Designing a nanobody against a DUF2190 family protein

The target was a DUF2190 family protein from an uncultured Desulfovibrio species, with this sequence: MQNFVREGRCIDYTPTADVLGGDIVVFPGMIAIASTDIPAGETGACEVNGVYELPKAAEAIAQGTRVYISETVDNNVTTHTATATAGPIYAGIAWETAAQDDAVVEVKINFGAPVAAKAGA

The starting nanobody, numbered sequentially along its chain, was: QVQLVESGGGSVQPGESLRLSCQASGRDVRFMIVAWYRQAPGKQRELVARIINVANIYYGDSAWGRFTISRDNTRNTVYLQMTSLNVEDTAVYYCNGMAYDGPGAPKMTSYWGRGTQVTVSS

Here is the predicted structure of the unmutated complex.
Amino acid sequence: MQNFVREGRCIDYTPTADVLGGDIVVFPGMIAIASTDIPAGETGACEVNGVYELPKAAEAIAQGTRVYISETVDNNVTTHTATATAGPIYAGIAWETAAQDDAVVEVKINFGAPVAAKAGA
Amino acid sequence: QVQLVESGGGSVQPGESLRLSCQASGRDVRFMIVAWYRQAPGKQRELVARIINVANIYYGDSAWGRFTISRDNTRNTVYLQMTSLNVEDTAVYYCNGMAYDGPGAPKMTSYWGRGTQVTVSS
């Protein structure tokens, strides 16, 4: 391959606050899943491909639905939940149907494309 | 090692209140999905309430309007405040926590407490 550089399965990330393994990390144009605990100021690997269980909002999400990330500040900690409600942080596509009372939804992360945002959001 | 310890169960009369506690160790509850389940004799275990964060709380049909789930991050504890109890609320109440268990895990792992008995009788 004349222009191949690397597989691109992971991206390095240097957080400003501690990140636990499995947490969602939000980049400007994508999300990632921390591969390990990453202390503030240290560099660790984050996964950008694959199907992951993400905590979800209390709503049913059908297979193939676009999934977004809602950010919630809770005692000065930002936490992330998957939702079918369109927003600025795109997560990917629901890989299996999740019922309203399911705790998680399987998402193929960074797969597919978000809908265009409305002006004035 | 994530561990969950329930407390606060006991015997009460109909119409009274109880507060159950689920104290977590080995993981910060802010990064867990924590839920209360219950199982009455001869019945299937049912979801009572779940908290992911302050904006994402779910109540099962049996709990809606009477029970409140909340979280105290400084004590690493999740509470279930139960009010207007009746005999049908008699069950063993279990704390469940879900968290990613180890680096790079694509699935969350469930951890269960041993349960606390709640008995409502006249």

All structures and outcomes described here were predicted by computer, and none was measured in an experiment.

The first variant carried Arg50His, in the binder's CDR2. Arg50 had hydrogen-bonded to the backbone of target Asp101 and rested against target Ala103. Predicted affinity was higher, and this variant became the template, the design on which further changes were made. His50 kept the Ala103 contact but gave up the hydrogen bond, so the contacts alone did not explain the gain. A compact ring may have been easier to accommodate than a long, flexible, charged side chain.

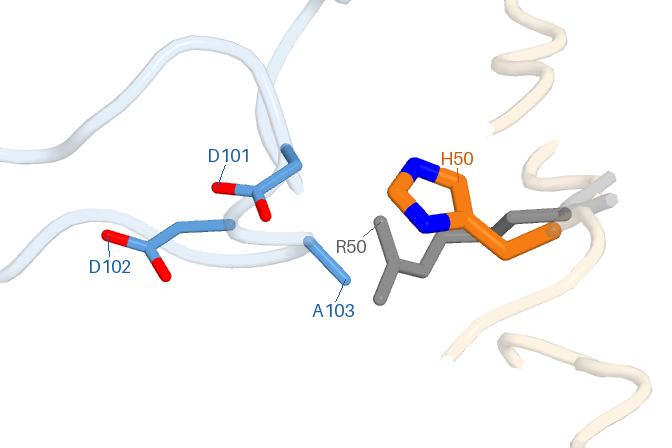
Arg50His near target Asp101, Asp102 and Ala103, with the old side chain in gray, the new one in orange and target residues in blue. Dashes in these pictures mark polar contacts in a single prediction; some don't hold up in repeat predictions, and the text doesn't count them.

Next came Ile33Leu + Tyr100Lys. In CDR1, Ile33 had packed against target Pro55 and Ala103. In CDR3, Tyr100 had lain against target Gly22 and hydrogen-bonded to the backbone of target Glu53. The variant scored far below the template and had no reliable docked position. Leucine branches differently from isoleucine, and lysine lacks a flat ring, so either could have spoiled the fit.

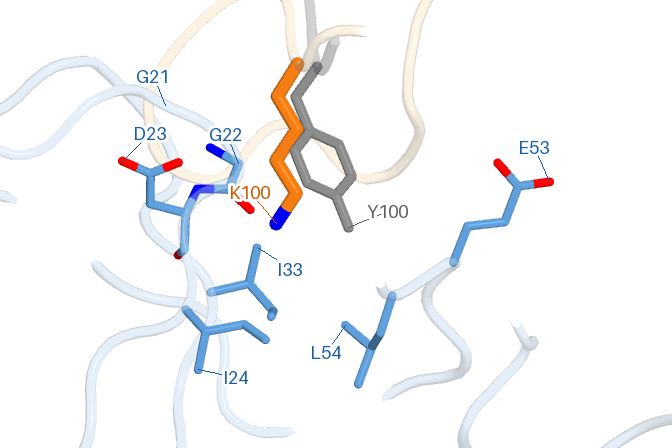
Tyr100Lys overlaid on the template's pose, near target Gly21, Gly22, Asp23 and Glu53.

Ile52Val shortened a CDR2 side chain that had touched target Pro55 and Lys56. This raised the predicted affinity, and the variant became the template. Val52 lay against target Pro55 and Ala103. Nearby, binder Asn53 gained a hydrogen bond to target Thr72, binder Val54 met target Asp74, and binder Asn56 met target Ala57, although binder Phe31 lost touch with target Asp23. Removing one carbon while keeping a branched, nonpolar side chain probably let the loop settle closer.

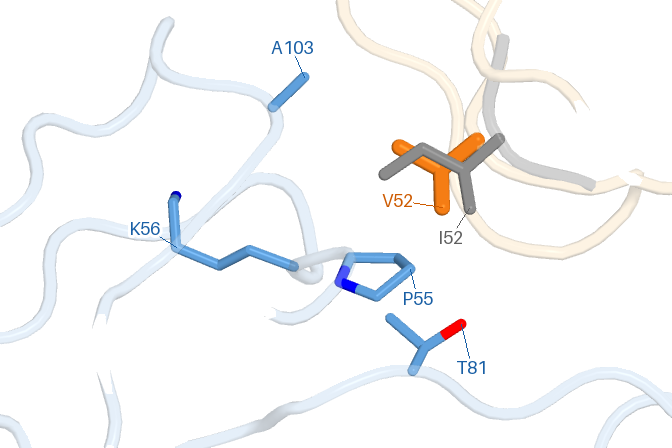
Ile52Val with target Pro55, Lys56, Thr81 and Ala103.

Tyr58Ser + Pro103His altered two loops. Tyr58, in CDR2, had spread across target Ala58, Gln100 and Asp101, while Pro103, in CDR3, had touched target Thr36. The pair scored below the template. Ser58 reached only Asp101, and His103 just grazed target Ser35. Binder His50 and Asn56 gained hydrogen bonds to the target backbone, but the bond from binder Asn53 to target Thr81 disappeared, as did a salt bridge from binder Lys107 to target Glu106. Lost packing at either changed position was a plausible cause.

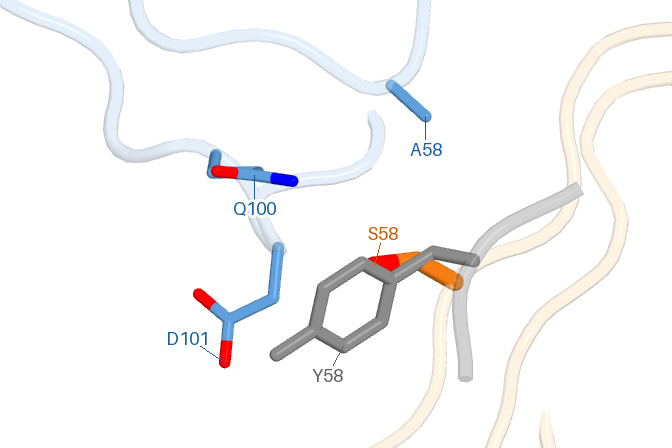
Tyr58Ser with target Ala58, Gln100 and Asp101.

In Val52Ser + Pro106Asn, both replacements were polar. Val52 had sat against target Pro55 and Ala103. Pro106, in CDR3, had packed on target Tyr52 and shared a backbone hydrogen bond with target Glu53. Predicted affinity was much lower, and the binder could not be placed with confidence. A hydroxyl may have suited the nonpolar Pro55 and Ala103 poorly, but its effect could not be separated from that of Asn106.

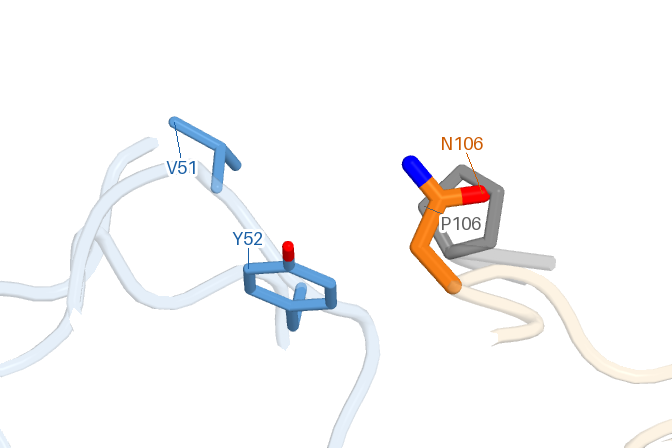
Pro106Asn overlaid on the template's pose, beside target Val51 and Tyr52.

The next variant combined Asn53Pro + Tyr100Ser. Asn53, in CDR2, had hydrogen-bonded to target Thr72, Thr79 and Thr81, and Tyr100 had contacted target Gly22 and the Glu53 backbone. It scored far below the template, with no dependable model of the complex. Proline has no polar side chain to offer threonine hydroxyls, and serine has much less reach than tyrosine. Either loss might have been enough.

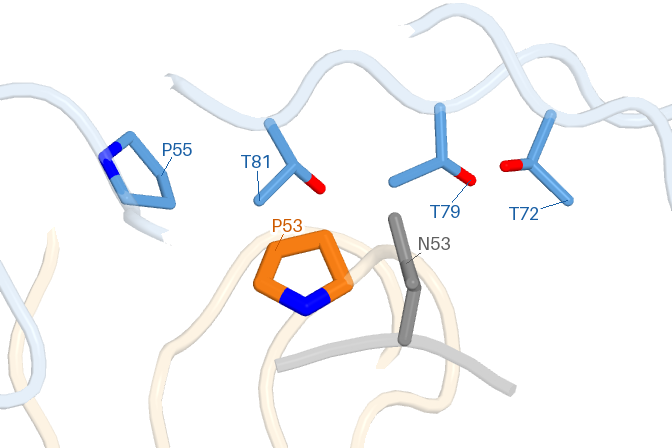
Asn53Pro among target Pro55, Thr72, Thr79 and Thr81.

Tyr100Arg replaced, on its own, the tyrosine that touched target Gly22 and bonded to the target Glu53 backbone. Predicted affinity was essentially unchanged, and the template was retained. Arg100 preserved both interactions and added a hydrogen bond to the Gly22 backbone. Binder Phe31 regained target Asp23, while the salt bridge from binder Lys107 to target Glu106 was lost. Arginine is long and ends in a flat group that donates hydrogen bonds, which probably allowed it to stand in for tyrosine.

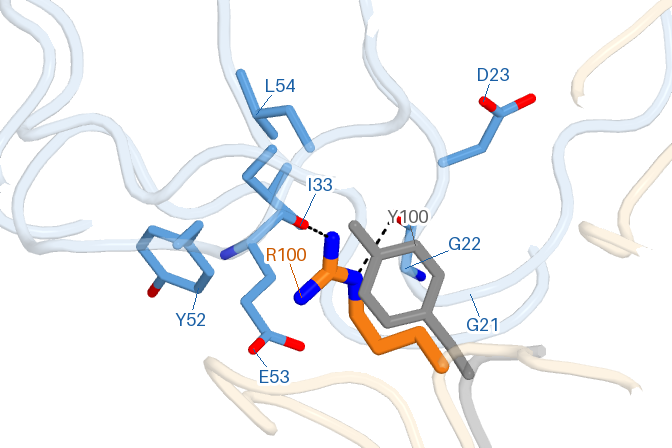
Tyr100Arg with target Gly21, Gly22, Asp23, Tyr52 and Glu53.

Asn56Asp exchanged an amide for an acid in CDR2. Asn56 had packed against target Ala57 and Thr81 and hydrogen-bonded to the latter. The result was a lower predicted affinity. Asp56 kept those contacts, but binder Asn53 lost its bonds to target Thr72 and Thr79, and binder Val54 lost contact with target Asp74. With the shape almost unaltered, the new charge or the missing amide donor seemed to have disturbed the neighbouring residues.

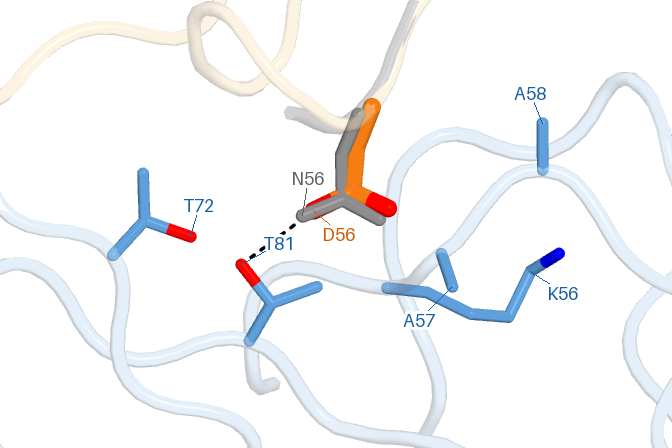
Asn56Asp with target Lys56, Ala57, Ala58, Thr72 and Thr81.

Arg30Met + Gly104Trp followed. Arg30, in CDR1, had leaned on target Val77, and Gly104, in CDR3, had made a backbone hydrogen bond with target Ser35. Predicted affinity fell far below the template's. Met30 still touched Val77, but Trp104 only brushed Ser35, without the bond. Binder Asn73 also lost a hydrogen bond to target Asn75, and binder Lys107 its salt bridge to target Glu106. Glycine permits close backbone approaches that tryptophan can obstruct, a possible explanation, although neither change was tested alone.

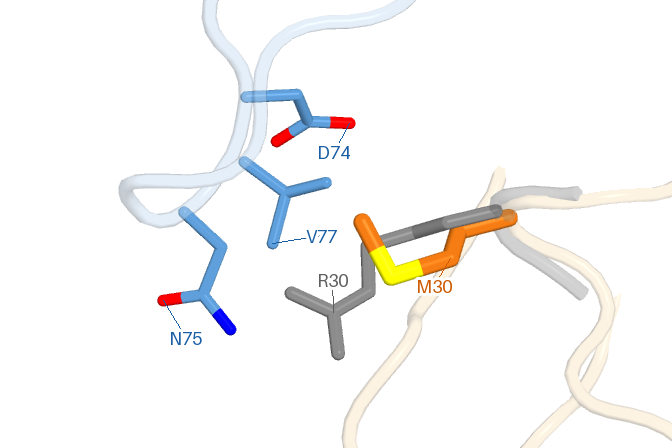
Arg30Met beside target Asp74, Asn75 and Val77.

Tyr58Lys + Tyr100Trp replaced two tyrosines, the first lying on target Ala58, Gln100 and Asp101, the second on target Gly22 and bonded to the Glu53 backbone. This variant scored far below the template and gave no trustworthy binding arrangement. Lysine offers less packing surface than a ring, while tryptophan is bulkier than tyrosine and places its hydrogen-bond donor elsewhere. Either mismatch could have contributed.

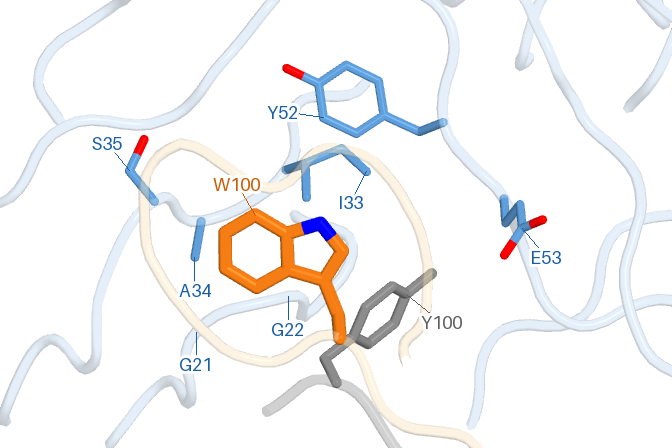
Tyr100Trp with target Gly21, Gly22, Ser35, Tyr52 and Glu53.

Tyr100Thr + Pro106Gln changed two CDR3 residues that had both hydrogen-bonded to the target Glu53 backbone, Tyr100 also touching target Gly22 and Pro106 target Tyr52. Predicted affinity was lower. Gln106 reproduced the proline's contacts. Thr100 stayed against Gly22 but bonded to the backbone of target Gly21 instead of Glu53. The bond from binder Asn53 to target Thr72 and the salt bridge from binder Lys107 to target Glu106 were also lost. Threonine's short reach was a likely cause, though a cost from Gln106 could not be excluded.

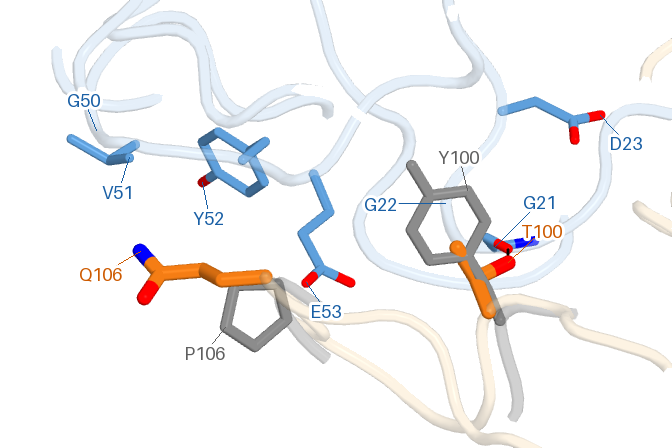
Tyr100Thr + Pro106Gln with target Gly21, Gly22, Tyr52 and Glu53.

Tyr58Glu put an acid in place of the ring covering target Ala58, Gln100 and Asp101. Predicted affinity dropped sharply, and no convincing complex emerged. Glutamate removed the broad packing surface and would have brought negative charge close to target Asp101 and Asp102. Such repulsion might explain why it fared worse than the variant containing Ser58, while lost ring packing could have affected the serine, lysine and glutamate variants alike.

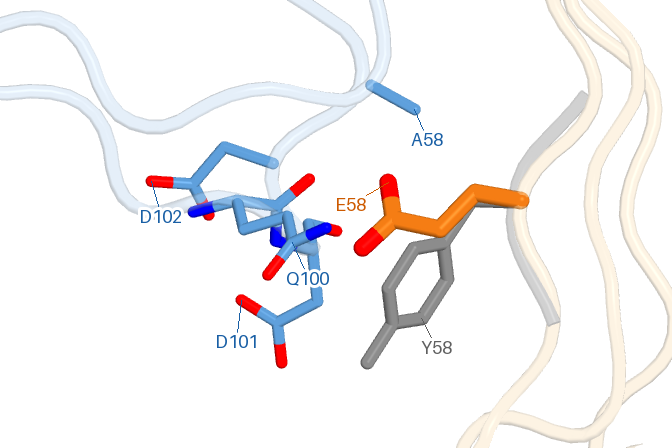
Tyr58Glu overlaid on the template's pose, near target Ala58, Gln100, Asp101 and Asp102.

Ala55Glu + Pro106Lys introduced two charges. Ala55, in CDR2, had touched target Thr72, and Pro106 had packed on target Tyr52 while bonding to the target Glu53 backbone. The pair scored above the template and replaced it. Glu55 kept its contact with Thr72 and added a hydrogen bond to it. Lys106 preserved both of the proline's interactions, presumably because a backbone bond needs no particular side chain and lysine's hydrocarbon stem can lie against a ring. Binder Lys107 lost its salt bridge to target Glu106. The new hydrogen bond may have helped, but neither change could be credited separately.

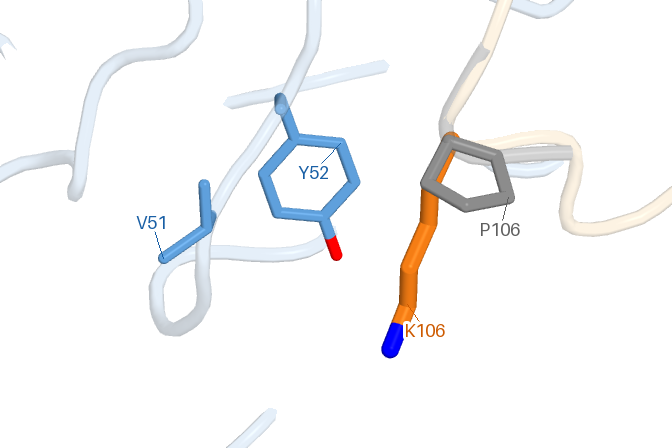
Pro106Lys beside target Val51 and Tyr52.

Tyr100Ser was then made alone, removing the ring that lay on target Gly22 and the hydroxyl that reached the target Glu53 backbone. Predicted affinity was far lower, and the binder's placement became uncertain. Serine was probably too short to do either job, and it lacks the methyl that may have helped threonine stay against Gly22. The earlier result for Asn53Pro + Tyr100Ser therefore said little about the proline.

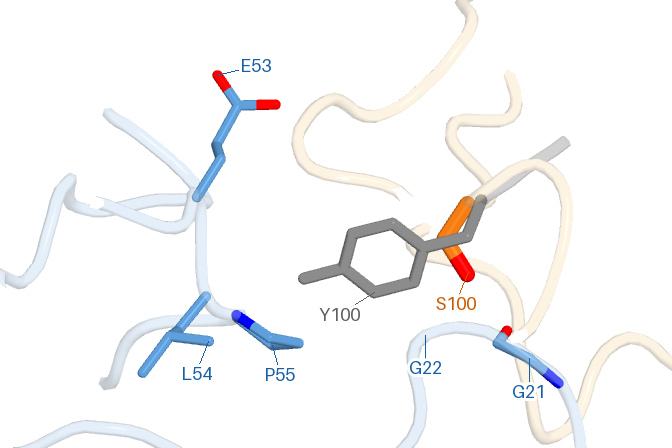
Tyr100Ser overlaid on the template's pose, near target Gly21, Gly22, Glu53 and Pro55.

Val34Ala trimmed a CDR1 residue that had made no consistent contact with the target. It scored below the template. Ala34 made none either, yet binder Arg30 lost a hydrogen bond to the target Asn75 backbone, binder Phe31 left target Thr79, and binder Val52 left target Ala103. Binder Met98 gained a contact with target Val104. Position 34 usually points into a nanobody's core, so the valine probably supported the loops from behind.

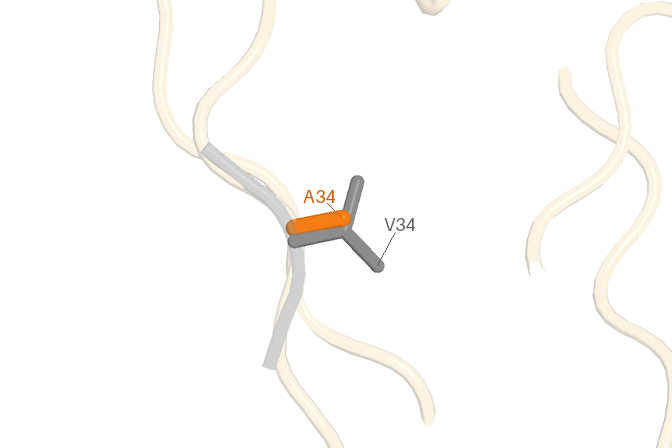
Val34Ala, with no target residue near enough to be drawn.

The best design overall carried Arg50His + Ile52Val + Ala55Glu + Pro106Lys. It scored far above the starting nanobody, and its interface was predicted with confidence. Its sequence was: QVQLVESGGGSVQPGESLRLSCQASGRDVRFMIVAWYRQAPGKQRELVAHIVNVENIYYGDSAWGRFTISRDNTRNTVYLQMTSLNVEDTAVYYCNGMAYDGPGAKKMTSYWGRGTQVTVSS

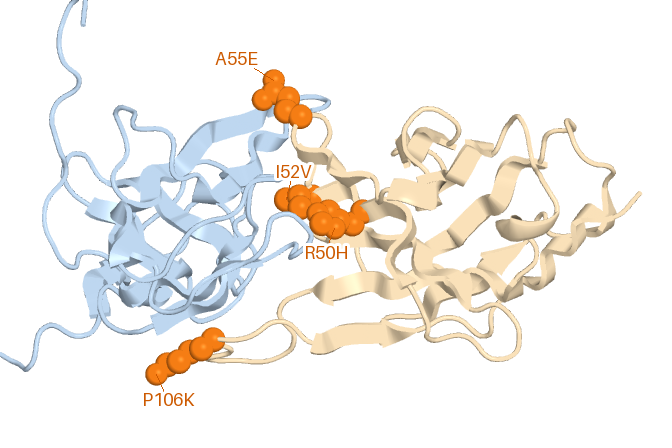
The final complex, with the target in pale blue, the binder in pale orange and side chains that differ from the start as orange spheres.

Taken together, the predictions favored compact binder side chains around target Pro55 and Ala103, with His50 and Val52 joining the original Ile33. They favored hydrogen-bonding partners for target Thr72, Thr79 and Thr81, supplied by binder Asn53, Glu55 and Asn56, and a broad tyrosine ring at binder position 58, over target Ala58, Gln100 and Asp101. Binder Arg30 and Phe31 covered target Val77 in the final model, and framework Arg71 paired with target Asp74, although Phe31 and Arg71 were never varied.

In CDR3, the predictions favored bonds to the target's backbone. Binder position 100 did best with tyrosine or arginine, both long, flat-ended donors able to lie on target Gly22 and reach target Glu53. Binder Gly104 bonded to target Ser35, and binder Lys106 and Met108 to Glu53, with position 106 keeping that bond as proline, glutamine or lysine. The single changes argued against aspartate at binder position 56, glutamate at 58, serine at 100 and alanine at 34. Paired changes suggested, less firmly, avoiding a polar residue at 52 and a bulky one at 104.